# Minibinder design against a Coriobacteriaceae DUF192 domain-containing protein

Target sequence: MSFKYDIPCVATTRSGAEVPLSLRAAKTFRDKAIGYMGARSIAKFCGTVYSRGRSFHTLFMRIPVDVCWIGRFDPSNQSWPVVSLDASVAPWRILFAPRGAVGGIEVAPGTFTESDRPLLIRRLD

Starting binder: DELEEYLENLEEEDEDDKYEVSIDELDYAEELAKRFIKIDPKQGKLALKFIKKIKKKVKKNKNKNYKKYKKHITDVIKFLEKELIKYEKNQ

Computed backbone of the complex, before any changes:
């Protein structure tokens, strides 16, 4: 399964490291409903942004996923603040947004660590 | 862009059946999961357990708002239908 990851981004972590990302936006109801269900892999440094959503799930996933909980997009910085990270979330879990999160970004597992979590994800386009 | 995202969120919250997951939907999901076991036994059994857990919660406590379970069950149904159709096309 191949998605079009057409949103170049960079995450800045707690240590100041910059991690390049290629994201796709979940635009349609089907994109939001299906997500990565059934996926056997997610391309390295790739993921999907859900601008709005207070609950995600990993039902039918065959692999874990990193979940970055994000706040509202800040157009002055062209970025999402990252509220928290759930690293390597196992399949068949239901997740609820922490306080301050309005959406989330699912990325390939192992993209981030909790000890050096992302703080900000900036669009480069 | 923010307006488009706001409208998309309204559409999600305007999803059908705002009140509860119907037993008919859960029975349908259960049927799909049983058929899916023949294609992917591990995922099908997990889906069946999930659906049965939701059925128990719906029957046990009708006074709670199960709107979030409706969305999860809808996702499960859409995925199972997609996979069963795909399997049938590859027969």

All structures and changes in binding described here were predicted by computation, and none was checked by experiment.

## Helices 4 and 1 of the binder

The first candidate, F50→I, left predicted binding essentially unchanged, and the starting design remained the running best. In helix 4, the phenylalanine had rested against target L59, W92 and I94, whereas the smaller isoleucine reached only W92. The binder shifted and brought its F36 onto target F60, which may have compensated.

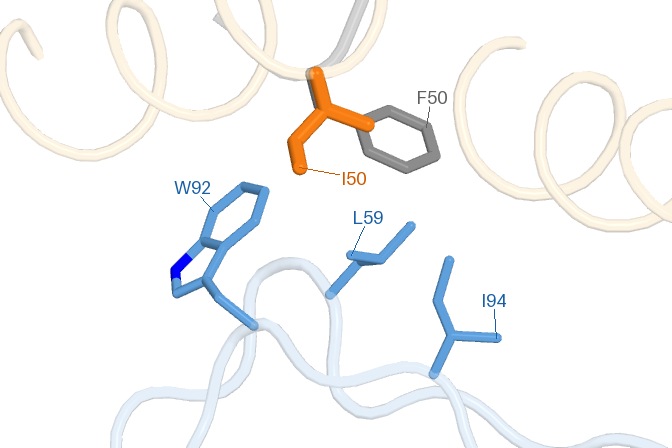
F50→I beside target L59, W92 and I94, with the old side chain in gray, the new one in orange and target residues in blue. These views use one predicted model apiece and draw its polar contacts as dashes; the description keeps to bonds found in a majority of the models.

E4→Y, in helix 1, gave a predicted gain and became the running best. Neither side chain held a lasting contact with the target, so direct contacts did not explain the result. The binder did settle differently, with its F79 now against target I34.

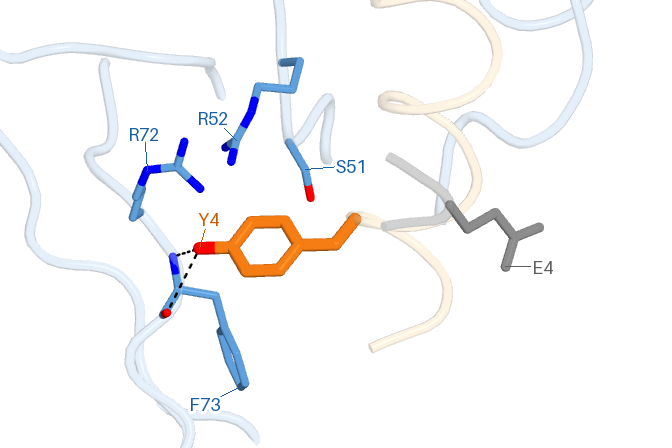
E4→Y with target S51, R52, R72 and F73, the old binder overlaid on the new pose.

## Helix 5 and the surface around target M37

Replacing D75→I and K82→W together produced a predicted gain, and both were carried forward. In helix 5, D75 had touched target A33 and hydrogen-bonded to target H57; isoleucine lay against target M37 instead. W82 found no stable partner, but the lysine's positive charge was gone from beside target R30. As the binder moved, its L3, Y4 and L7 gathered on target I34, while its A47 and F79 gave up some packing. Greater nonpolar burial or relief of repulsion could have been responsible.

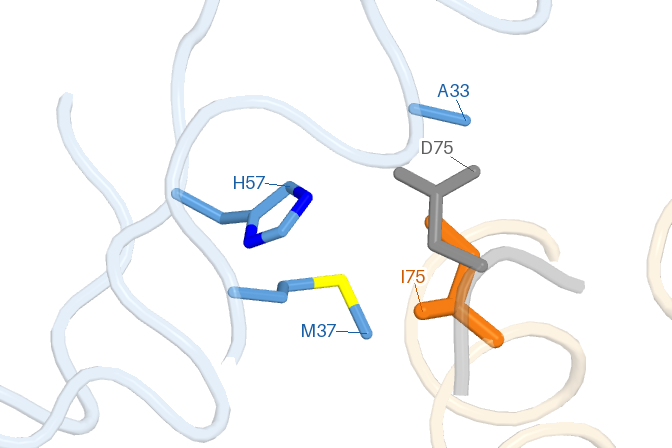
D75→I with target A33, M37 and H57.

A predicted gain followed F79→Y, which joined the running best. Both rings sat against target M37 and F60, so the benefit of the hydroxyl was not evident from local contacts. Elsewhere, binder Y4 reached target D31 and binder E11 left target F29.

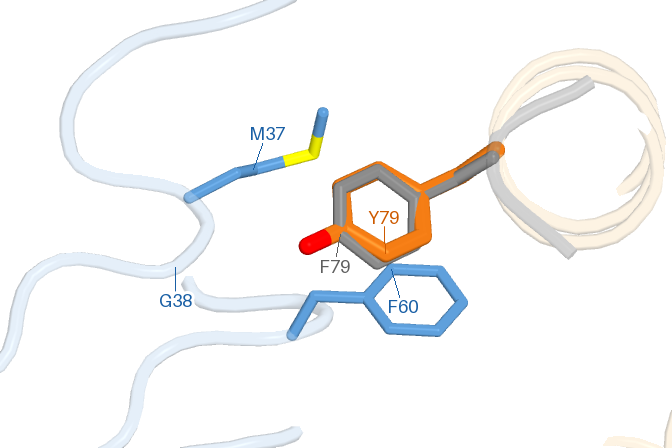
F79→Y with target M37, G38 and F60.

The next candidate combined L7→F, L26→I, H72→F and V76→F for a predicted gain, and all four were kept. Binder L7 had touched only target I34, while F7 also covered target R30 and M37. Binder F72 retained target I94 and exchanged L59 for H57, and binder F76 extended from target F60 to W92. Position 26 stayed off the interface. Binder Y4 moved from target D31 to F3. The new rings plausibly filled out the hydrophobic surface, though their individual shares were unknown.

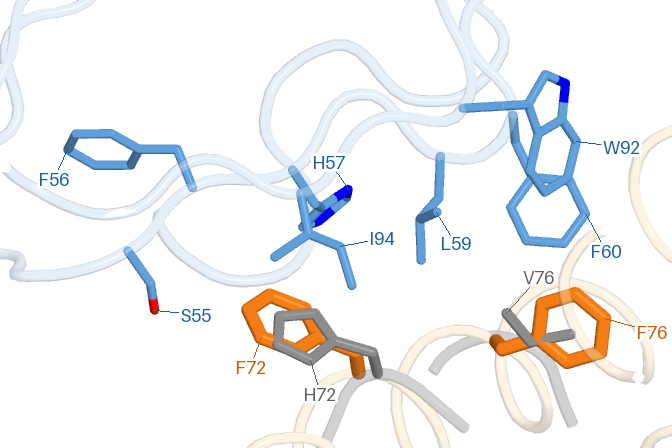
H72→F and V76→F with target S55, F56, H57, L59, F60, W92 and I94.

## Helix 1 and the surfaces around target I34, H57 and W92

Y4→E, F7→L, F72→H and I75→K together caused a large predicted loss and were discarded. Binder Y4 had packed against target F3 and I34 and hydrogen-bonded to R24; in the shifted complex, neither E4 nor L7 held on to the target. Binder K75 kept target A33 but lost M37 and H57. Binder H72 added target F56 and a hydrogen bond to S55, apparently too little to offset the lost nonpolar packing.

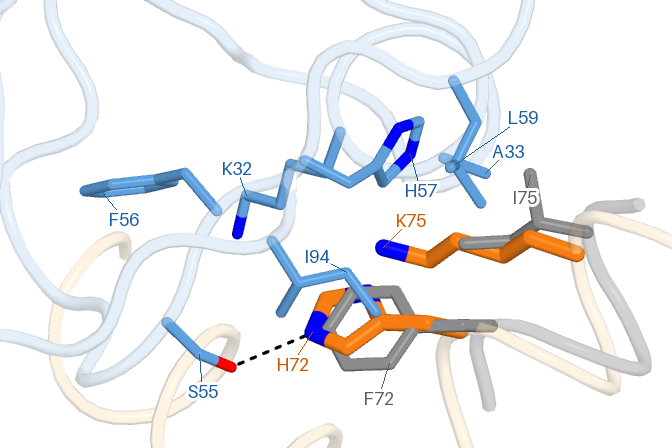
F72→H and I75→K with target K32, A33, S55, F56, H57, L59 and I94.

With L3→I, E8→W, D40→W and Q43→K, the predicted loss was large, and the running best stood. The model could not place this binder reliably, so its new contacts were unknown. Previously, binder L3 had met target I34, E8 had grazed R30, and D40 had formed a salt bridge with R62. Binder Q43 had hydrogen-bonded to target W92 and the F60 backbone. Removing the acid while putting lysine near target R62 may have turned attraction into repulsion.

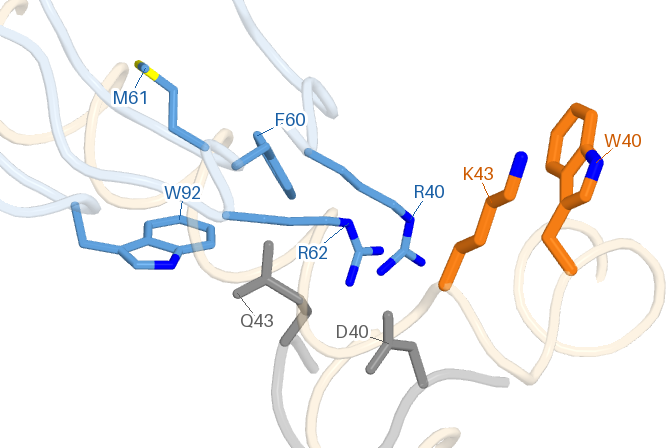
D40→W and Q43→K with target R40, F60, M61, R62 and W92, the variant overlaid on the earlier design's pose.

The single replacement Y4→W brought a large predicted loss, so tyrosine stayed. Tryptophan kept none of its contacts with target F3, I34 and R24. The binder repositioned, making some new contacts but separating its F50 from target W92 and its Y69 from target I94. Tyrosine's size or hydroxyl therefore seemed to matter, beyond simply being aromatic.

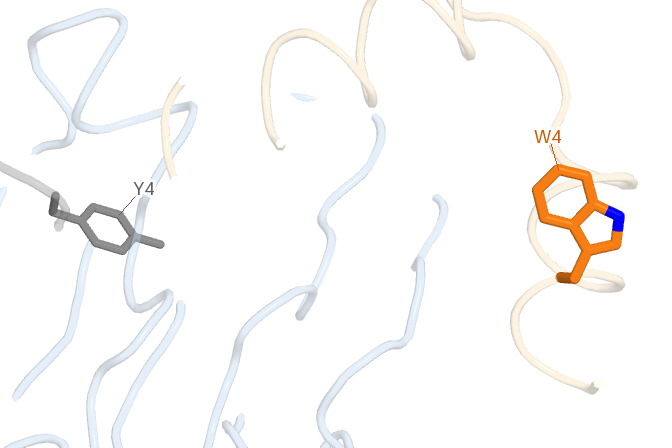
Y4→W, with the old binder overlaid on the new pose and no target residue near enough to draw.

D16→E, F72→H and I75→F amounted to a predicted loss and were not kept. Binder position 16 remained out of contact. Binder H72 again hydrogen-bonded to target S55, and F75 added target F60 to the isoleucine's partners. However, binder D40 and Q43 both lost target R62, and binder Y4 lost target F3. The local additions may have come at the expense of the fit elsewhere.

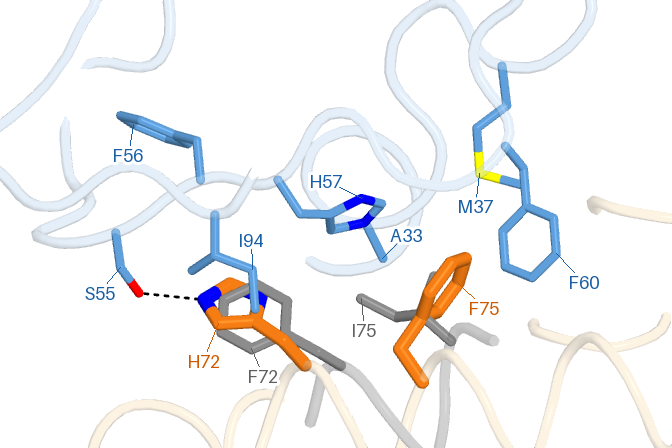
F72→H and I75→F with target A33, M37, S55, F56, H57, F60 and I94.

A candidate carrying L10→R, Q43→R, A47→K and F76→V showed a large predicted loss and was dropped. No dependable binding geometry emerged. Binder L10 had lacked a stable partner, but Q43, A47 and F76 had all met target W92. Placing positive charges by that ring and target R62, while shrinking the side chain that covered target F60, offered several possible causes.

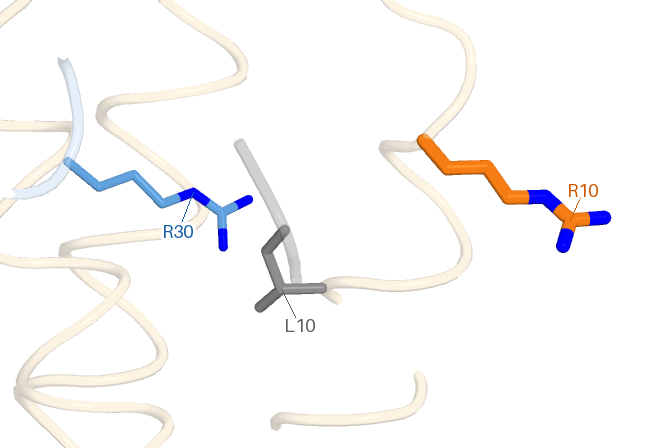
L10→R with target R30, the variant overlaid on the earlier design's pose.

Pairing L3→K with F7→I led to a predicted loss, leaving the running best in place. Binder K3 lost the leucine's contact with target I34, and I7 kept I34 but no longer reached R30 or M37. A new salt bridge between binder E8 and target R30 apparently could not make up for the reduced hydrophobic cover.

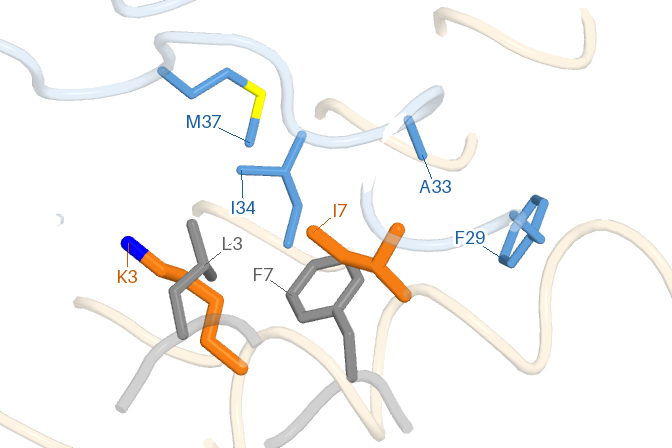
F7→I and L3→K with target F29, A33, I34 and M37, the old binder overlaid on the new pose.

## The surfaces around target F60, R62 and F29

L80→V made no appreciable predicted difference and was not adopted. Both helix 5 side chains touched target F60, which binder F36 now also reached. The position seemed to tolerate a smaller aliphatic residue.

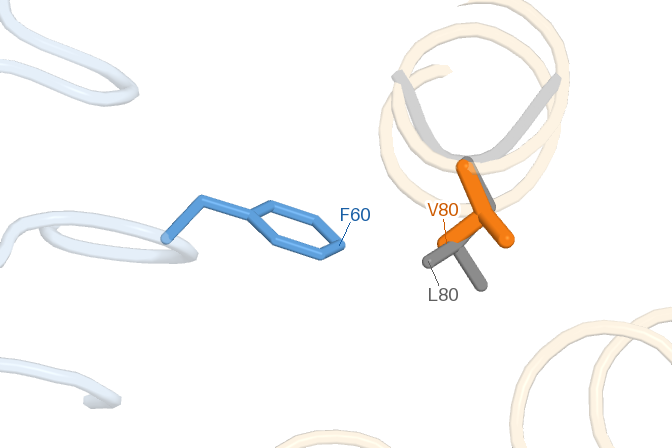
L80→V with target F60.

For E11→D, Q43→F and L46→M, the result was a predicted loss, and none was retained. Either acid at binder position 11 only brushed target F29, and M46 met target W92 as leucine had. Binder F43 lay against target F60, R62 and W92 but could not form glutamine's hydrogen bonds. That was a plausible cost, though it was not tested separately here.

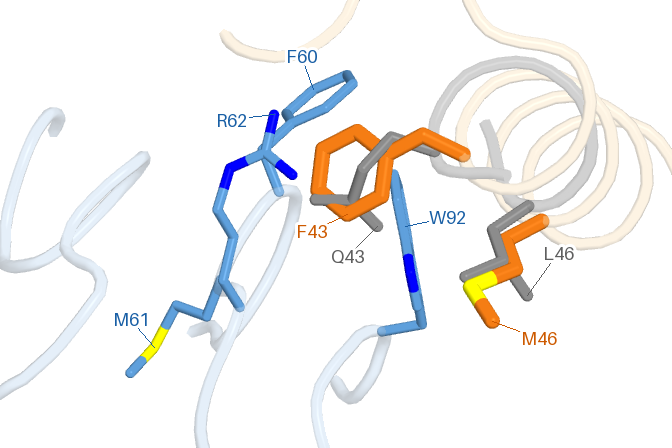
Q43→F and L46→M with target F60, M61, R62 and W92.

D16→L, F36→Y and L46→N yielded a predicted gain and formed the new running best. In helix 2, L16 reached target F29, which the aspartate had not. Nearby, binder E13 also settled against F29 and made a salt bridge with target K32. Binder Y36 made a marginal new contact with target R62, and N46 stayed on target W92. Covering the F29 ring was an attractive explanation, but no candidate isolated it.

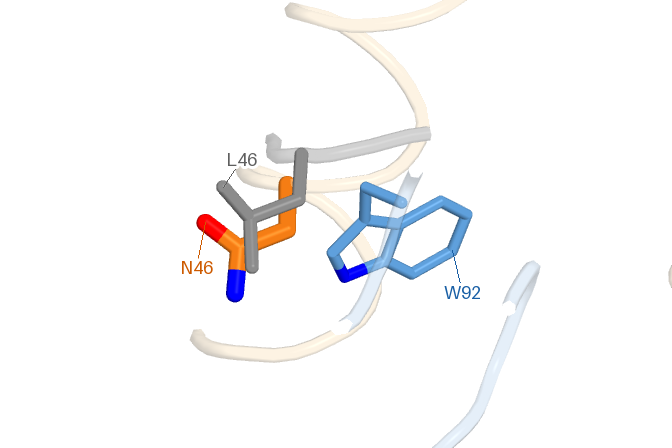
L46→N with target W92.

The combination of L3→V, F7→W and A47→L was set aside after a large predicted loss. Its position on the target was too uncertain to assign contacts. Binder L3 and F7 had shared target I34, and the small A47 had sat against target W92. All three replacements were hydrophobic, so a mismatch in size or shape seemed likelier than one in polarity.

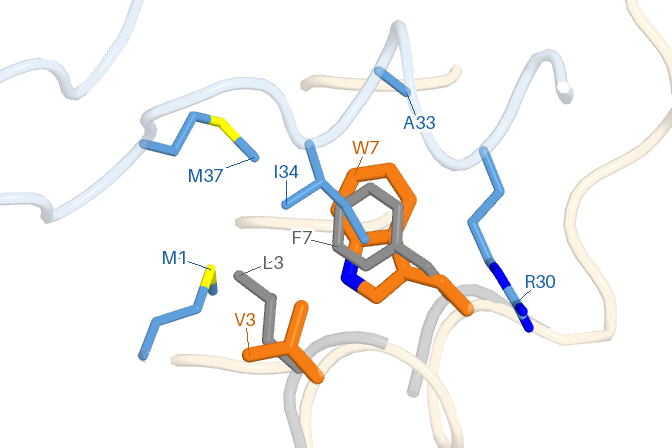
F7→W and L3→V with target M1, R30, A33, I34 and M37.

## The edges near target R30 and R62

Predicted binding held level with E8→A, D14→E and Q43→M, and the running best was unchanged. Binder position 8 still only skimmed target R30, and position 14 had no lasting partner. Binder M43 gave up the hydrogen bond to the target F60 backbone but packed against F60, R62 and W92, while binder A47 regained F60. A flexible nonpolar chain could apparently trade that bond for packing.

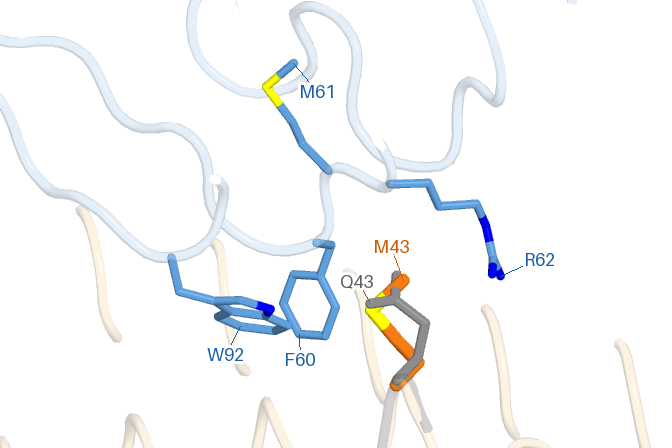
Q43→M with target F60, M61, R62 and W92.

E8→A with N63→E was likewise neutral in the prediction and was not carried forward. Alanine remained at the fringe of target R30, as glutamate had been, and binder loop position 63 engaged the target in neither form. Both appeared peripheral to binding.

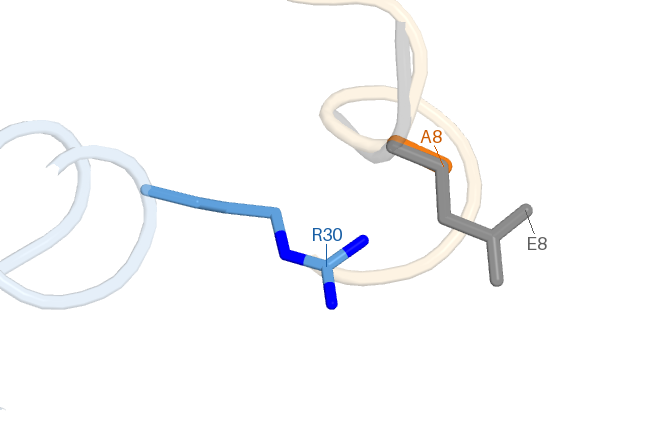
E8→A with target R30.

Y4→E, F7→L, L10→V and N46→R resulted in a large predicted loss and were rejected. Binder V10 preserved the leucine's contact with target F29, and R46 still met target W92. In helix 1, however, E4 lost target F3 and I34, L7 retained only a glancing contact with target R30, and the unchanged L3 came off I34. This echoed the earlier candidate that reverted positions 4 and 7, suggesting that their rings together secured the helix.

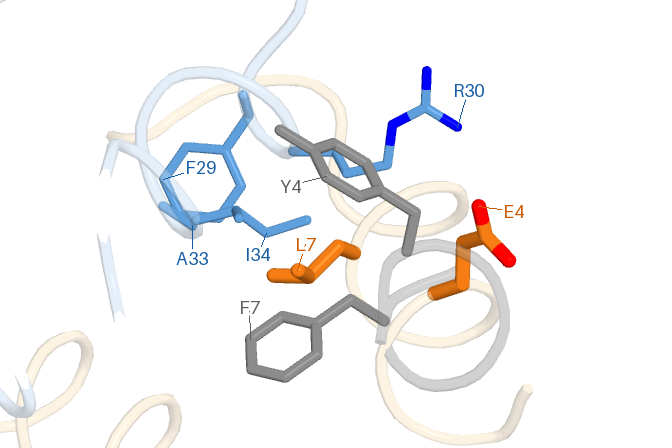
F7→L and Y4→E with target F29, R30, A33 and I34, the old binder overlaid on the new pose.

On its own, Q43→W gave a predicted loss, and glutamine was retained. Tryptophan spread over target G38, F60, R62 and W92 but lacked the hydrogen bond to the F60 backbone. Since methionine had lost the same bond in a neutral candidate, the ring's bulk or rigidity probably contributed.

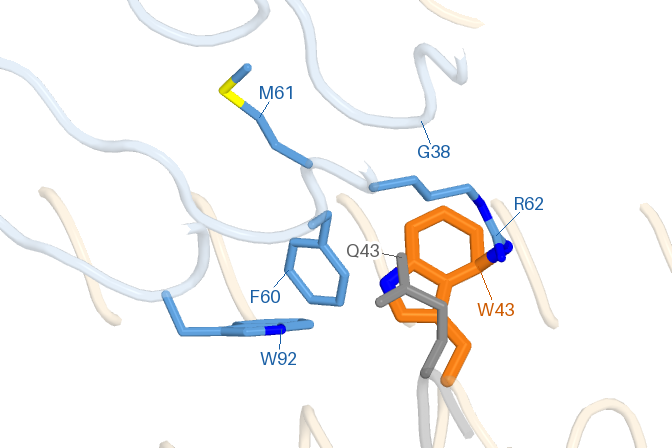
Q43→W with target G38, F60, M61, R62 and W92.

## The whole interface

The best design overall was the one completed by D16→L, F36→Y and L46→N. It showed a large predicted gain over the start, with a confidently modelled interface.

Final binder: DELYEYFENLEEEDELDKYEVSIDEIDYAEELAKRYIKIDPKQGKNALKFIKKIKKKVKKNKNKNYKKYKKFITIFIKYLEWELIKYEKNQ

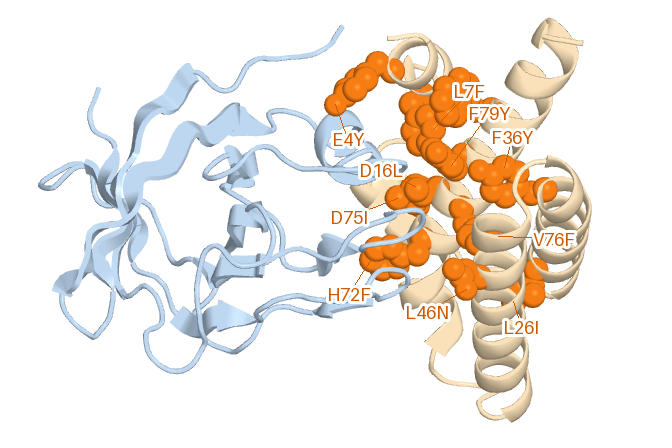
The final complex, with the target in pale blue, the binder in pale orange and side chains that differ from the start as orange spheres.

The predictions favored broad nonpolar cover of the target helix bearing I34. Binder L3, Y4 and F7 converged on that residue, with tyrosine clearly preferred to tryptophan at position 4. Binder L10, E13 and L16 covered target F29, and E13 also paired with target K32.

Along helix 5, the favored binder had aromatic F72 against target H57 and I94, aliphatic I75 against A33 and M37, F76 across F60 and W92, and Y79 against M37 and F60. Binder positions 50 and 80 tolerated smaller hydrophobic residues. Near target R62, the predictions favored keeping acidic D40, a slender glutamine or methionine at binder position 43, and the small A47 beside target W92.

The predictions argued against removing the helix 1 rings or enlarging them to tryptophan, placing an aromatic residue at binder position 43, and introducing positive charge at binder positions 3, 43, 47 or 75. Apart from the tryptophans at positions 4 and 43, these cautions came from combined replacements and were less certain.